# Tuning an antibody against a bacterial MoaD/ThiS family protein

The antibody Fv studied here covered a largely hydrophobic sheet face on a bacterial MoaD/ThiS family protein, along with neighboring loops and the glycine-rich C-terminal tail. All structures and outcomes were computed, not measured: each effect came from comparing how a prediction model rated the interfaces.

Target sequence: MTIRVLNYIYDDKRELTIEADAPLRVRDILNRASIPLDLFGMAIAGGKVLLLDDLVPPGSEVRLIPPVGGG

Starting design: VH: DVKLQESGGGLVQPGGSLKLSCAASGFTSDYYYDSWVRQTPEKRLEWVAYINQDNGRTYYPDTVKGRFTISRDNAKNTLYLQMNSLKEDTAMYYCARLYFRREAGPGMDVWGAGTTVTVSS VL: DIQMTQSPSSLSASLGGKVTITCKASQDVVNILAWYQHKPGKGPRLLIHYASILQPGIPSRFSGSGSGRDYSFSISNLEPEDIATYYCLQLLRGSTFGGGTKLEIK

Here is the predicted structure of the unmutated complex.
């Protein structure tokens, strides 16, 4: 199963697919995407706000958003 | 429940300085930024500063960068806006708290009533 | 920077009627968009966040919809208390308000 990652932290709107058989923390997703944690503002999945230690289940789409004011 | 109240507005000459305060009362466990937002005489709303409550990082639009400084005194639960080199800055200034609520996404859902700043010679 | 074009700038409608206000973003704002009511002498009041989610305590006659660059806000069954100026706000990048819509009831 996979997690589809939509990266809005950088202007080029990158997508990444991560193989996952168990939920991953947002911080682990950022690490696998080689995104420095200090560029992270929040994530959105299923219409909910997720922070660094929140879990993203397999099969989800997650959107990574830069800090407010910092994009 | 959080309540916000601004103070420190007034009349100031061009090139002058003014410091606004925003007293917060109440409690929240939610993740948030504190902010200053202004309404111009033309009724446009513009953000002028954010400060992250956790790590203290600050953000400014180019229109005020280098002239305005947002800061926070955690012991007094008070937010500040230092405004220097004032020019086209006449507005009603609001403090507002931007919450990151899990069910709803980000939003400024707590605002003060505003304090007026007039830059006039 | 993301520009927000809000339309119309003013409108007049009858009690009990319905109005619709739009905001168009210069780029995709990923539903990170809110709607505010502003009355003289008070701070703005958050009505809707994440494009369509009603803030607790806000009457259901307020609604929001849209995606991508195009967002709409509606008030049905208009009441006298709805006289206000309404603003959209994008919070994806650089936090931009729309230009506002002044609503009057005739």
């Amino acid at each position: 199963m996979t997690i589809r990652v939509l990266n809005y932290i950088y202007d080029d709107k990158r997508e990444l697919t991560i193989e996952a058989d168990a939920p991953l923390r947002v911080r682990d997703i950022l690490n696998r995407a080689s995104i420095p944690l200090d560029l992270f503002g929040m994530a959105i999945a299923g219409g909910k706000v997720l922070l660094l230690d929140d879990l993203v289940p397999p099969g989800s789409e997650v959107r990574l958003i830069p800090p407010v004011g910092g994009g | 429940d959080v309540k916000l109240q601004e103070s420190g507005g007034g009349l100031v000459q061009p090139g002058g300085s003014l410091k606004l305060s925003c007293a917060a009362s109440g409690f929240t466990s939610d993740y948030y930024y504190d902010s200053w937002v202004r309404q111009t005489p033309e009724k446009r709303l513009e953000w002028v500063a954010y400060i992250n409550q956790d790590n203290g990082r600050t953000y400014y639009p180019d229109t005020v960068k280098g002239r305005f400084t947002i800061s926070r005194d955690n012991a007094k639960n008070t937010l500040y806006l230092q405004m220097n080199s004032l020019k086209e800055d006449t507005a009603m200034y609001y403090c507002a708290r931007l919450y990151f609520r899990r069910e709803a996404g980000p939003g400024m859902d707590v605002w003060g009533a505003g304090t007026t700043v007039t830059v006039s010679s | 920077d993301i520009q927000m074009t809000q339309s119309p700038s003013s409108l007049s409608a009858s009690l009990g009627g319905k109005v619709t206000i739009t905001c168009k973003a210069s780029q995709d704002v990923v539903n990170i968009l809110a709607w505010y009511q502003h009355k003289p002498g008070k701070g703005p009041r958050l009505l809707i966040h994440y494009a369509s989610i009603l803030q607790p305590g806000i009457p259901s006659r307020f609604s929001g919809s849209g995606s991508g660059r195009d967002y709409s806000f509606s008030i049905s069954n208009l009441e006298p208390e709805d006289i206000a100026t309404y603003y959209c706000l994008q919070l994806l990048r650089g936090s931009t308000f729309g230009g506002g819509t002044k609503l009057e009831i005739k």

Binder residues are marked HC (heavy chain) or LC (light chain), and unmarked residues belong to the target. Numbering runs sequentially along each chain.

## Trial 1

The replacements were HC arginine 102 to glycine, LC aspartate 28 to glycine and LC valine 30 to isoleucine. HC Arg102 had formed a salt bridge with Asp54 and a backbone hydrogen bond with Val49. LC Asp28 had grazed Tyr8 and Lys13, while LC Val30 had rested on Tyr8 and Arg63.

The binder bearing these replacements was predicted to outperform the start and became the best design so far. Neither glycine made steady contact, but LC Ile30 kept valine's partners and added a backbone hydrogen bond to Arg63, which also bonded to LC Tyr50. These gains may have outweighed the losses.

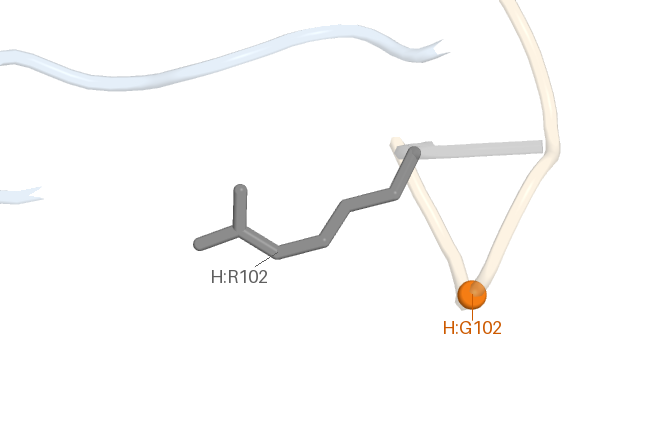
HC arginine 102 to glycine, with old side chains gray, new ones orange and target residues blue, though none lies close enough to appear here. Dashes in these pictures mark polar contacts in a single prediction; the discussion ignores those that don't recur across predictions.

## Trial 2

This trial paired HC phenylalanine 100 to arginine with LC isoleucine 32 to glycine. The former residue had covered Met42 and Val49, the latter Met42, Ile44 and Ile65.

Against the target, this form performed far worse in prediction than the best design so far. It could not be placed reliably, plausibly because a greasy patch lost its hydrophobic partners.

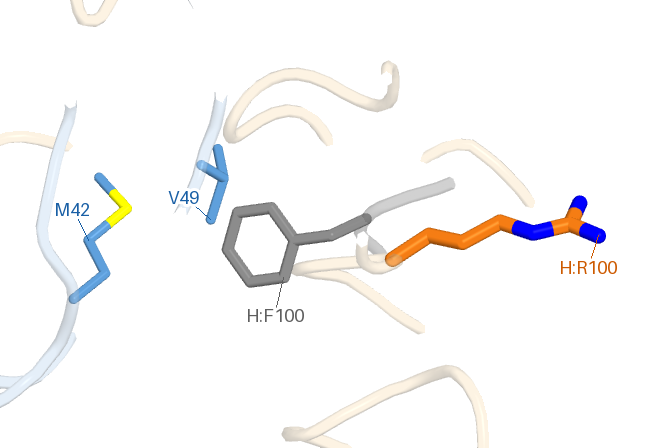
HC phenylalanine 100 to arginine, beside Met42 and Val49.

## Trial 3

HC tyrosine 50 to tryptophan came with LC isoleucine 30 to methionine and LC leucine 91 to threonine. The originals had touched, respectively, Val68 and Gly69, Tyr8 and Arg63, and Val68 faintly.

Modeling suggested a large loss of affinity. No dependable pose emerged, so crowding of the tail by tryptophan remained only one possibility.

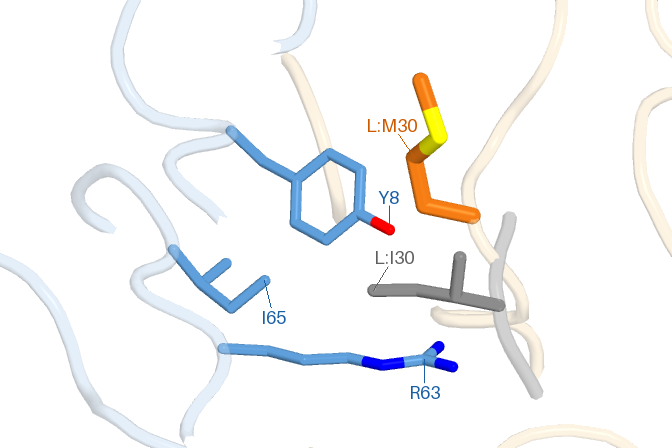
LC isoleucine 30 to methionine, near Tyr8, Arg63 and Ile65.

## Trial 4

The replacements were HC tyrosine 59 to arginine, HC leucine 98 to serine and LC isoleucine 32 to arginine. HC Tyr59 had lain along Pro67, Gly69 and Gly70, HC Leu98 against Val68, and LC Ile32 on the hydrophobic sheet.

Benchmarked against the best design so far, the variant ranked far lower for predicted binding. Its placement was uncertain; polar side chains probably suited these nonpolar surfaces poorly.

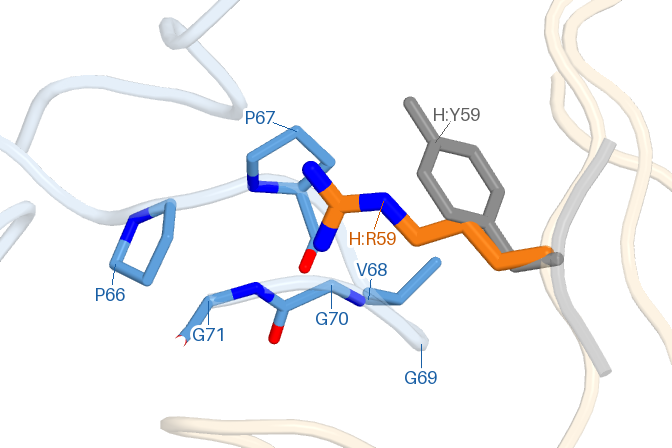
HC tyrosine 59 to arginine, overlaid on the earlier pose beside Pro66 through Gly71.

## Trial 5

HC tyrosine 59 to proline altered a partner of the tail, and LC isoleucine 30 to leucine altered a partner of Tyr8 and Arg63.

The complex was expected to form less readily. HC Pro59 touched Gly69 and Gly71 but missed Pro67 and Gly70. LC Leu30 kept only Tyr8, and both light-chain hydrogen bonds to Arg63 vanished. Where the side chain branches may therefore matter, although proline could equally have caused the decline.

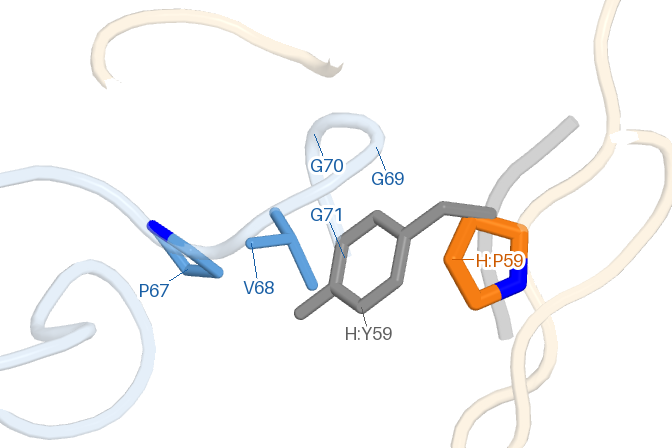
HC tyrosine 59 to proline, alongside Pro67 through Gly71.

## Trial 6

LC leucine 91 to isoleucine accompanied LC arginine 93 to phenylalanine. The leucine had brushed Val68, while the arginine had hydrogen-bonded to the Tyr8 and Tyr10 backbone and paired with Asp11.

This binder was predicted to underperform the best design so far by a wide margin. LC Ile91 still brushed Val68, and LC Phe93 settled against Tyr8 and Pro66. A nonpolar ring cannot supply arginine's charge or hydrogen bonds, which likely explained the drop.

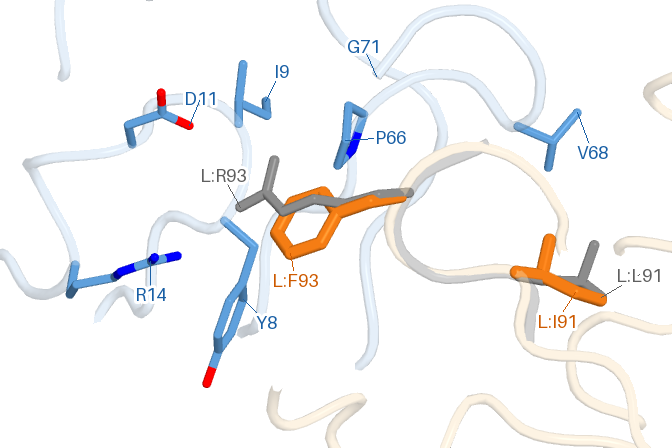
LC arginine 93 to phenylalanine and LC leucine 91 to isoleucine, near Tyr8, Asp11, Pro66 and Val68.

## Trial 7

The replacements were HC tyrosine 32 to valine and HC arginine 57 to glycine. The tyrosine had leaned on Leu51, and the arginine had formed a salt bridge with Asp38.

This form performed worse in the model. Neither shorter residue reached the target consistently, suggesting that at least one of these contacts helped.

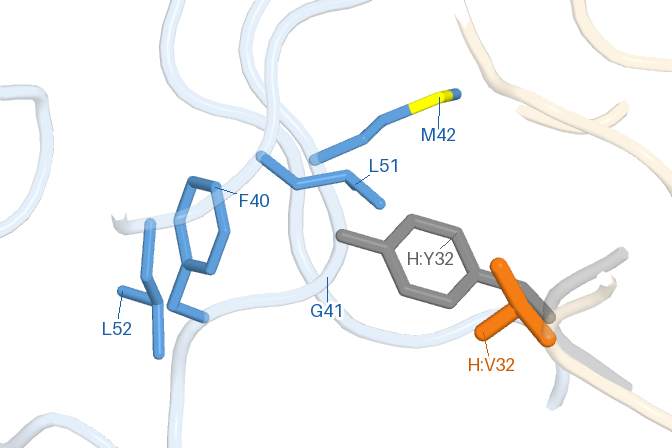
HC tyrosine 32 to valine, near Gly41, Met42 and Leu51.

## Trial 8

LC leucine 92 to threonine changed a residue resting on Ile65, and LC glycine 94 to arginine changed one skimming Val68 through Gly70.

Modeling suggested that the binder lost affinity. LC Thr92 only grazed Ile65 and Pro66. New hydrogen bonds, from LC Arg94 to the Gly69 backbone and LC Arg93 to the Ile9 backbone, apparently did not compensate for the thinner packing.

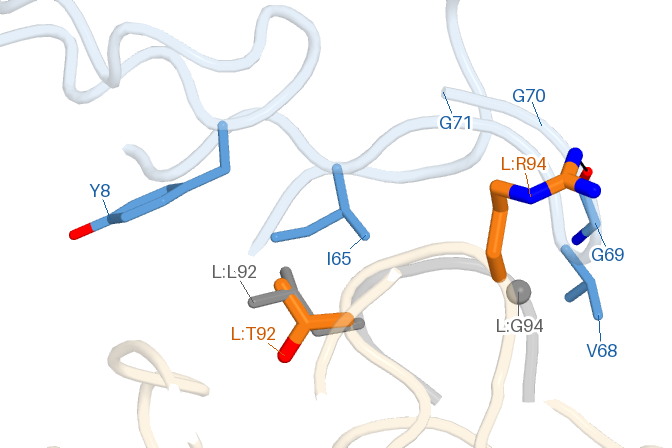
LC glycine 94 to arginine and LC leucine 92 to threonine, near Ile65 and Val68 through Gly71.

## Trial 9

HC alanine 104 to leucine, at a faint contact with Val49, joined LC isoleucine 30 to tryptophan, beside Tyr8 and Arg63.

The variant ranked below the best design so far for predicted binding. HC Leu104 found no steady partner. LC Trp30, like leucine earlier, retained Tyr8 while the hydrogen bonds to Arg63 disappeared, again suggesting a shape preference.

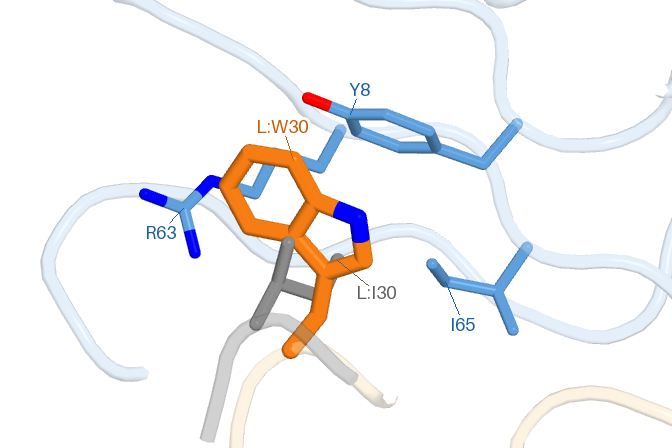
LC isoleucine 30 to tryptophan, near Tyr8, Arg63 and Ile65.

## Trial 10

The replacements were HC phenylalanine 100 to isoleucine and HC proline 106 to phenylalanine. Both originals had touched Met42, and HC Phe100 also Val49.

The complex was expected to form more readily, making this the best design so far. HC Ile100 lay against Val49 and Leu51, and HC Phe106 covered Met42. HC Ala104 gained a backbone hydrogen bond with Gly47, while HC Glu103 stopped packing against Lys48. Redistributing hydrophobic bulk probably improved the fit, though neither replacement was tested alone.

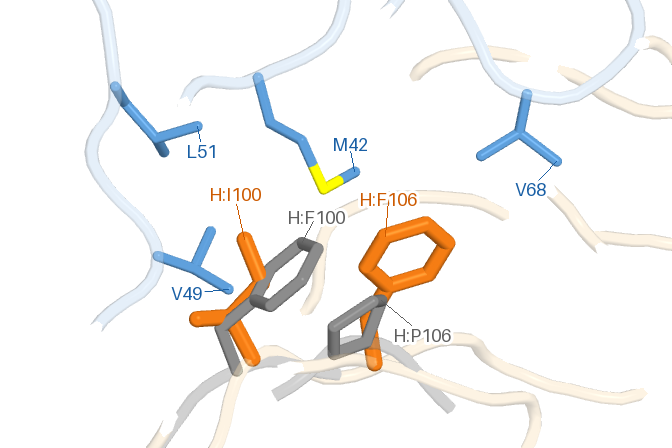
HC phenylalanine 100 to isoleucine and HC proline 106 to phenylalanine, near Met42, Val49, Leu51 and Val68.

## Trial 11

HC asparagine 52 to aspartate came with HC glycine 102 to arginine. The asparagine had lacked steady contacts, and the glycine had skimmed Lys48 and Val49.

This binder was predicted to perform like the best design so far, which stayed in place. HC Asp52 remained unengaged. HC Arg102 regained its salt bridge with Asp54, but HC Ala104 lost Gly47, perhaps an even trade.

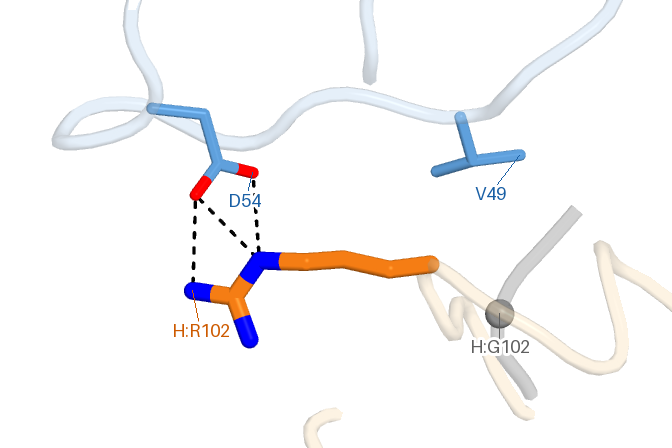
HC glycine 102 to arginine, beside Val49 and Asp54.

## Trial 12

This trial combined HC tyrosine 32 to leucine, HC alanine 104 to aspartate and LC glycine 94 to proline. The originals had hydrogen-bonded to the backbone of Gly41, Gly47 and Gly70, respectively; the tyrosine had also touched Leu51.

This form performed far worse in prediction. All those contacts were lost, as was the bond from LC Arg93 to Tyr8. Leucine lacks tyrosine's hydroxyl and proline lacks a backbone NH, which may partly explain the damage.

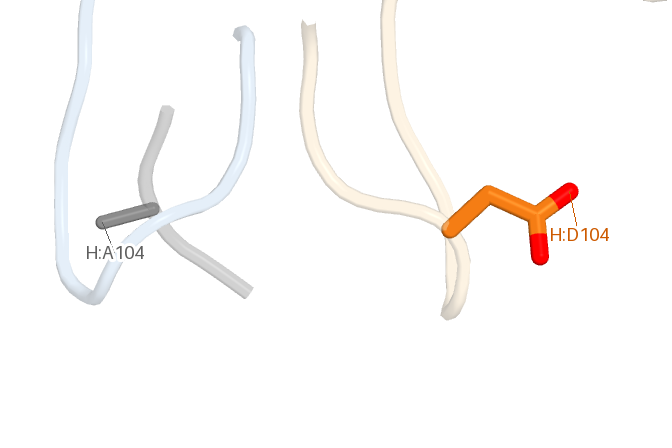
HC alanine 104 to aspartate, with no target residue near enough to draw.

## Trial 13

HC aspartate 54 to glycine, at a position without steady contacts, accompanied HC glycine 102 to arginine, near Lys48 and Val49.

Modeling suggested that affinity stayed about the same, and neither replacement was kept. HC Gly54 made no steady contact. Again HC Arg102 paired with the target's Asp54 while HC Ala104 released Gly47, consistent with offsetting effects.

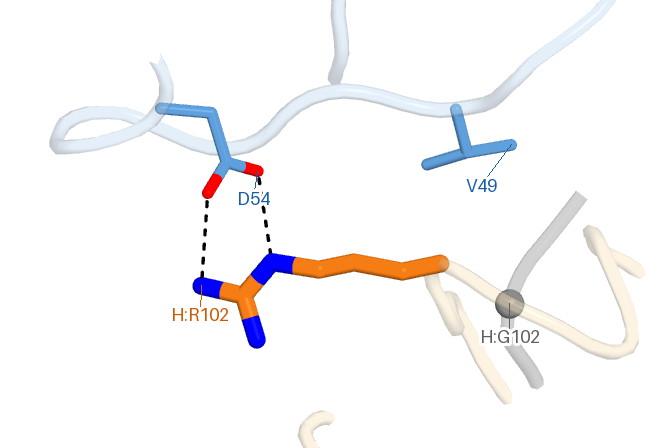
HC glycine 102 to arginine, near Val49 and Asp54.

## Trial 14

The replacements were HC phenylalanine 106 to alanine, LC leucine 91 to valine and LC arginine 93 to lysine. These positions had covered Met42, brushed Val68 and gripped Tyr8 and Asp11, respectively.

The variant ranked far below the best design so far for predicted binding. HC Ala106 scarcely reached Met42, and LC Val91 lost contact. LC Lys93 made neither the salt bridge nor the hydrogen bond, suggesting that positive charge could not substitute for arginine's forked tip.

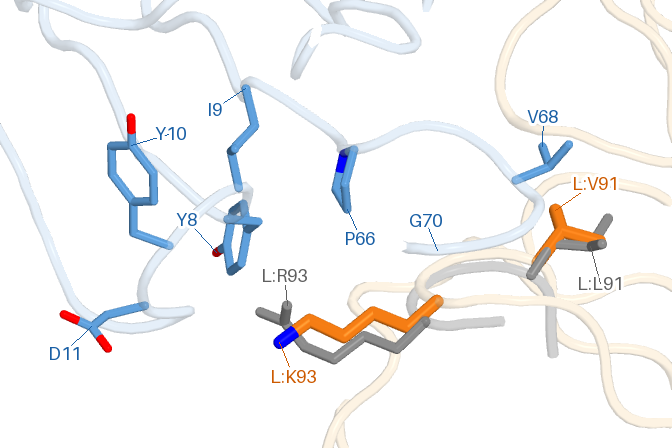
LC arginine 93 to lysine and LC leucine 91 to valine, near Tyr8, Asp11, Pro66 and Val68.

## Trial 15

HC tyrosine 59 to leucine and HC leucine 98 to isoleucine altered partners of Pro67 through Gly70, while LC isoleucine 30 to tryptophan altered the contact with Tyr8 and Arg63.

The complex was expected to form far less readily. The model found no convincing arrangement, hinting that these sites needed particular shapes as well as hydrophobicity.

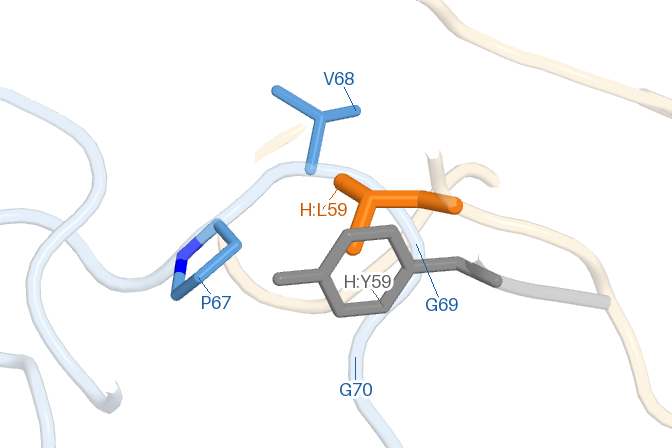
HC tyrosine 59 to leucine, alongside Pro67 through Gly70.

## Trial 16

HC glycine 105 to aspartate joined LC leucine 92 to proline. The glycine had grazed Val49, and the leucine had rested on Ile65.

This binder was predicted to underperform the best design so far badly. Its pose was unreliable; a charge beside Val49 or a proline-distorted loop could have been responsible.

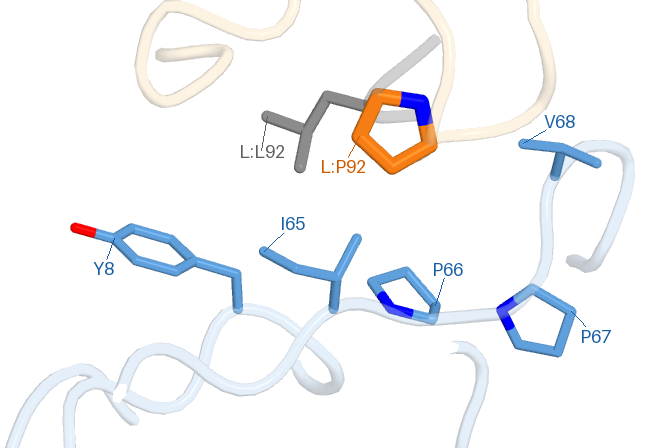
LC leucine 92 to proline, near Tyr8, Ile65 and Pro66.

## Trial 17

HC glycine 102 to arginine came with LC glycine 28 to aspartate. HC Gly102 had skimmed Lys48 and Val49, and LC Gly28 had lacked steady contacts.

This form performed better in prediction and became the best design so far. HC Arg102 lay against Asp54 without a salt bridge, HC Tyr33 gained Pro67 and LC Ile32 gained Met42, while HC Ala104 lost Gly47. Since arginine had brought no net gain with other partners, LC Asp28 may have helped, but it made no steady contact that would explain how.

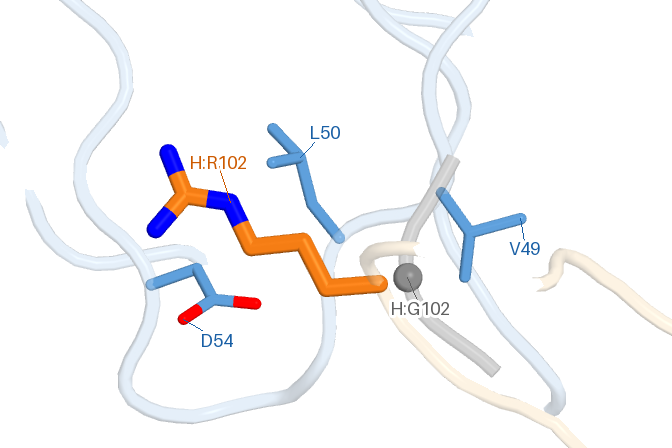
HC glycine 102 to arginine, near Val49, Leu50 and Asp54.

## The final design

The design from trial 17 was the overall best, with a confidently modeled interface and far better predicted binding than the start. With both early glycines reverted, it differed only by LC valine 30 to isoleucine, HC phenylalanine 100 to isoleucine and HC proline 106 to phenylalanine.

Final design: VH: DVKLQESGGGLVQPGGSLKLSCAASGFTSDYYYDSWVRQTPEKRLEWVAYINQDNGRTYYPDTVKGRFTISRDNAKNTLYLQMNSLKEDTAMYYCARLYIRREAGFGMDVWGAGTTVTVSS VL: DIQMTQSPSSLSASLGGKVTITCKASQDVINILAWYQHKPGKGPRLLIHYASILQPGIPSRFSGSGSGRDYSFSISNLEPEDIATYYCLQLLRGSTFGGGTKLEIK

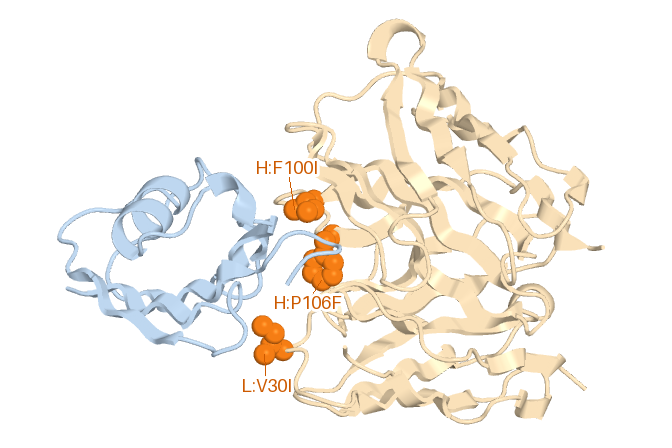
The final complex, with the target pale blue, the binder pale orange and side chains differing from the start as orange spheres.

## What this target wants from a binder

The predictions favored hydrophobic cover for the sheet: HC Ile100 and HC Phe106 over Met42, LC Ile32 and LC Leu92 over Ile65, and LC Tyr50 over Ile44. Beside Tyr8 and Arg63, they favored a beta-branched residue, LC Ile30.

Along the tail, they favored aromatic rings (HC Tyr33, HC Trp47, HC Tyr50 and HC Tyr59), HC Leu98 against Val68, and LC Gly94 for backbone pairing. Arginines suited the acidic spots, especially LC Arg93 at Asp11 and possibly HC Arg57 at Asp38, whereas HC Arg102 at Asp54 appeared optional.

Most replacements were tested in groups, so individual preferences remain inferences. Still, the predictions argued against charged or tiny residues on the hydrophobic patch, prolines at HC 59, LC 92 or LC 94, leucine or bulkier residues at LC 30, and giving up LC Arg93, even for lysine.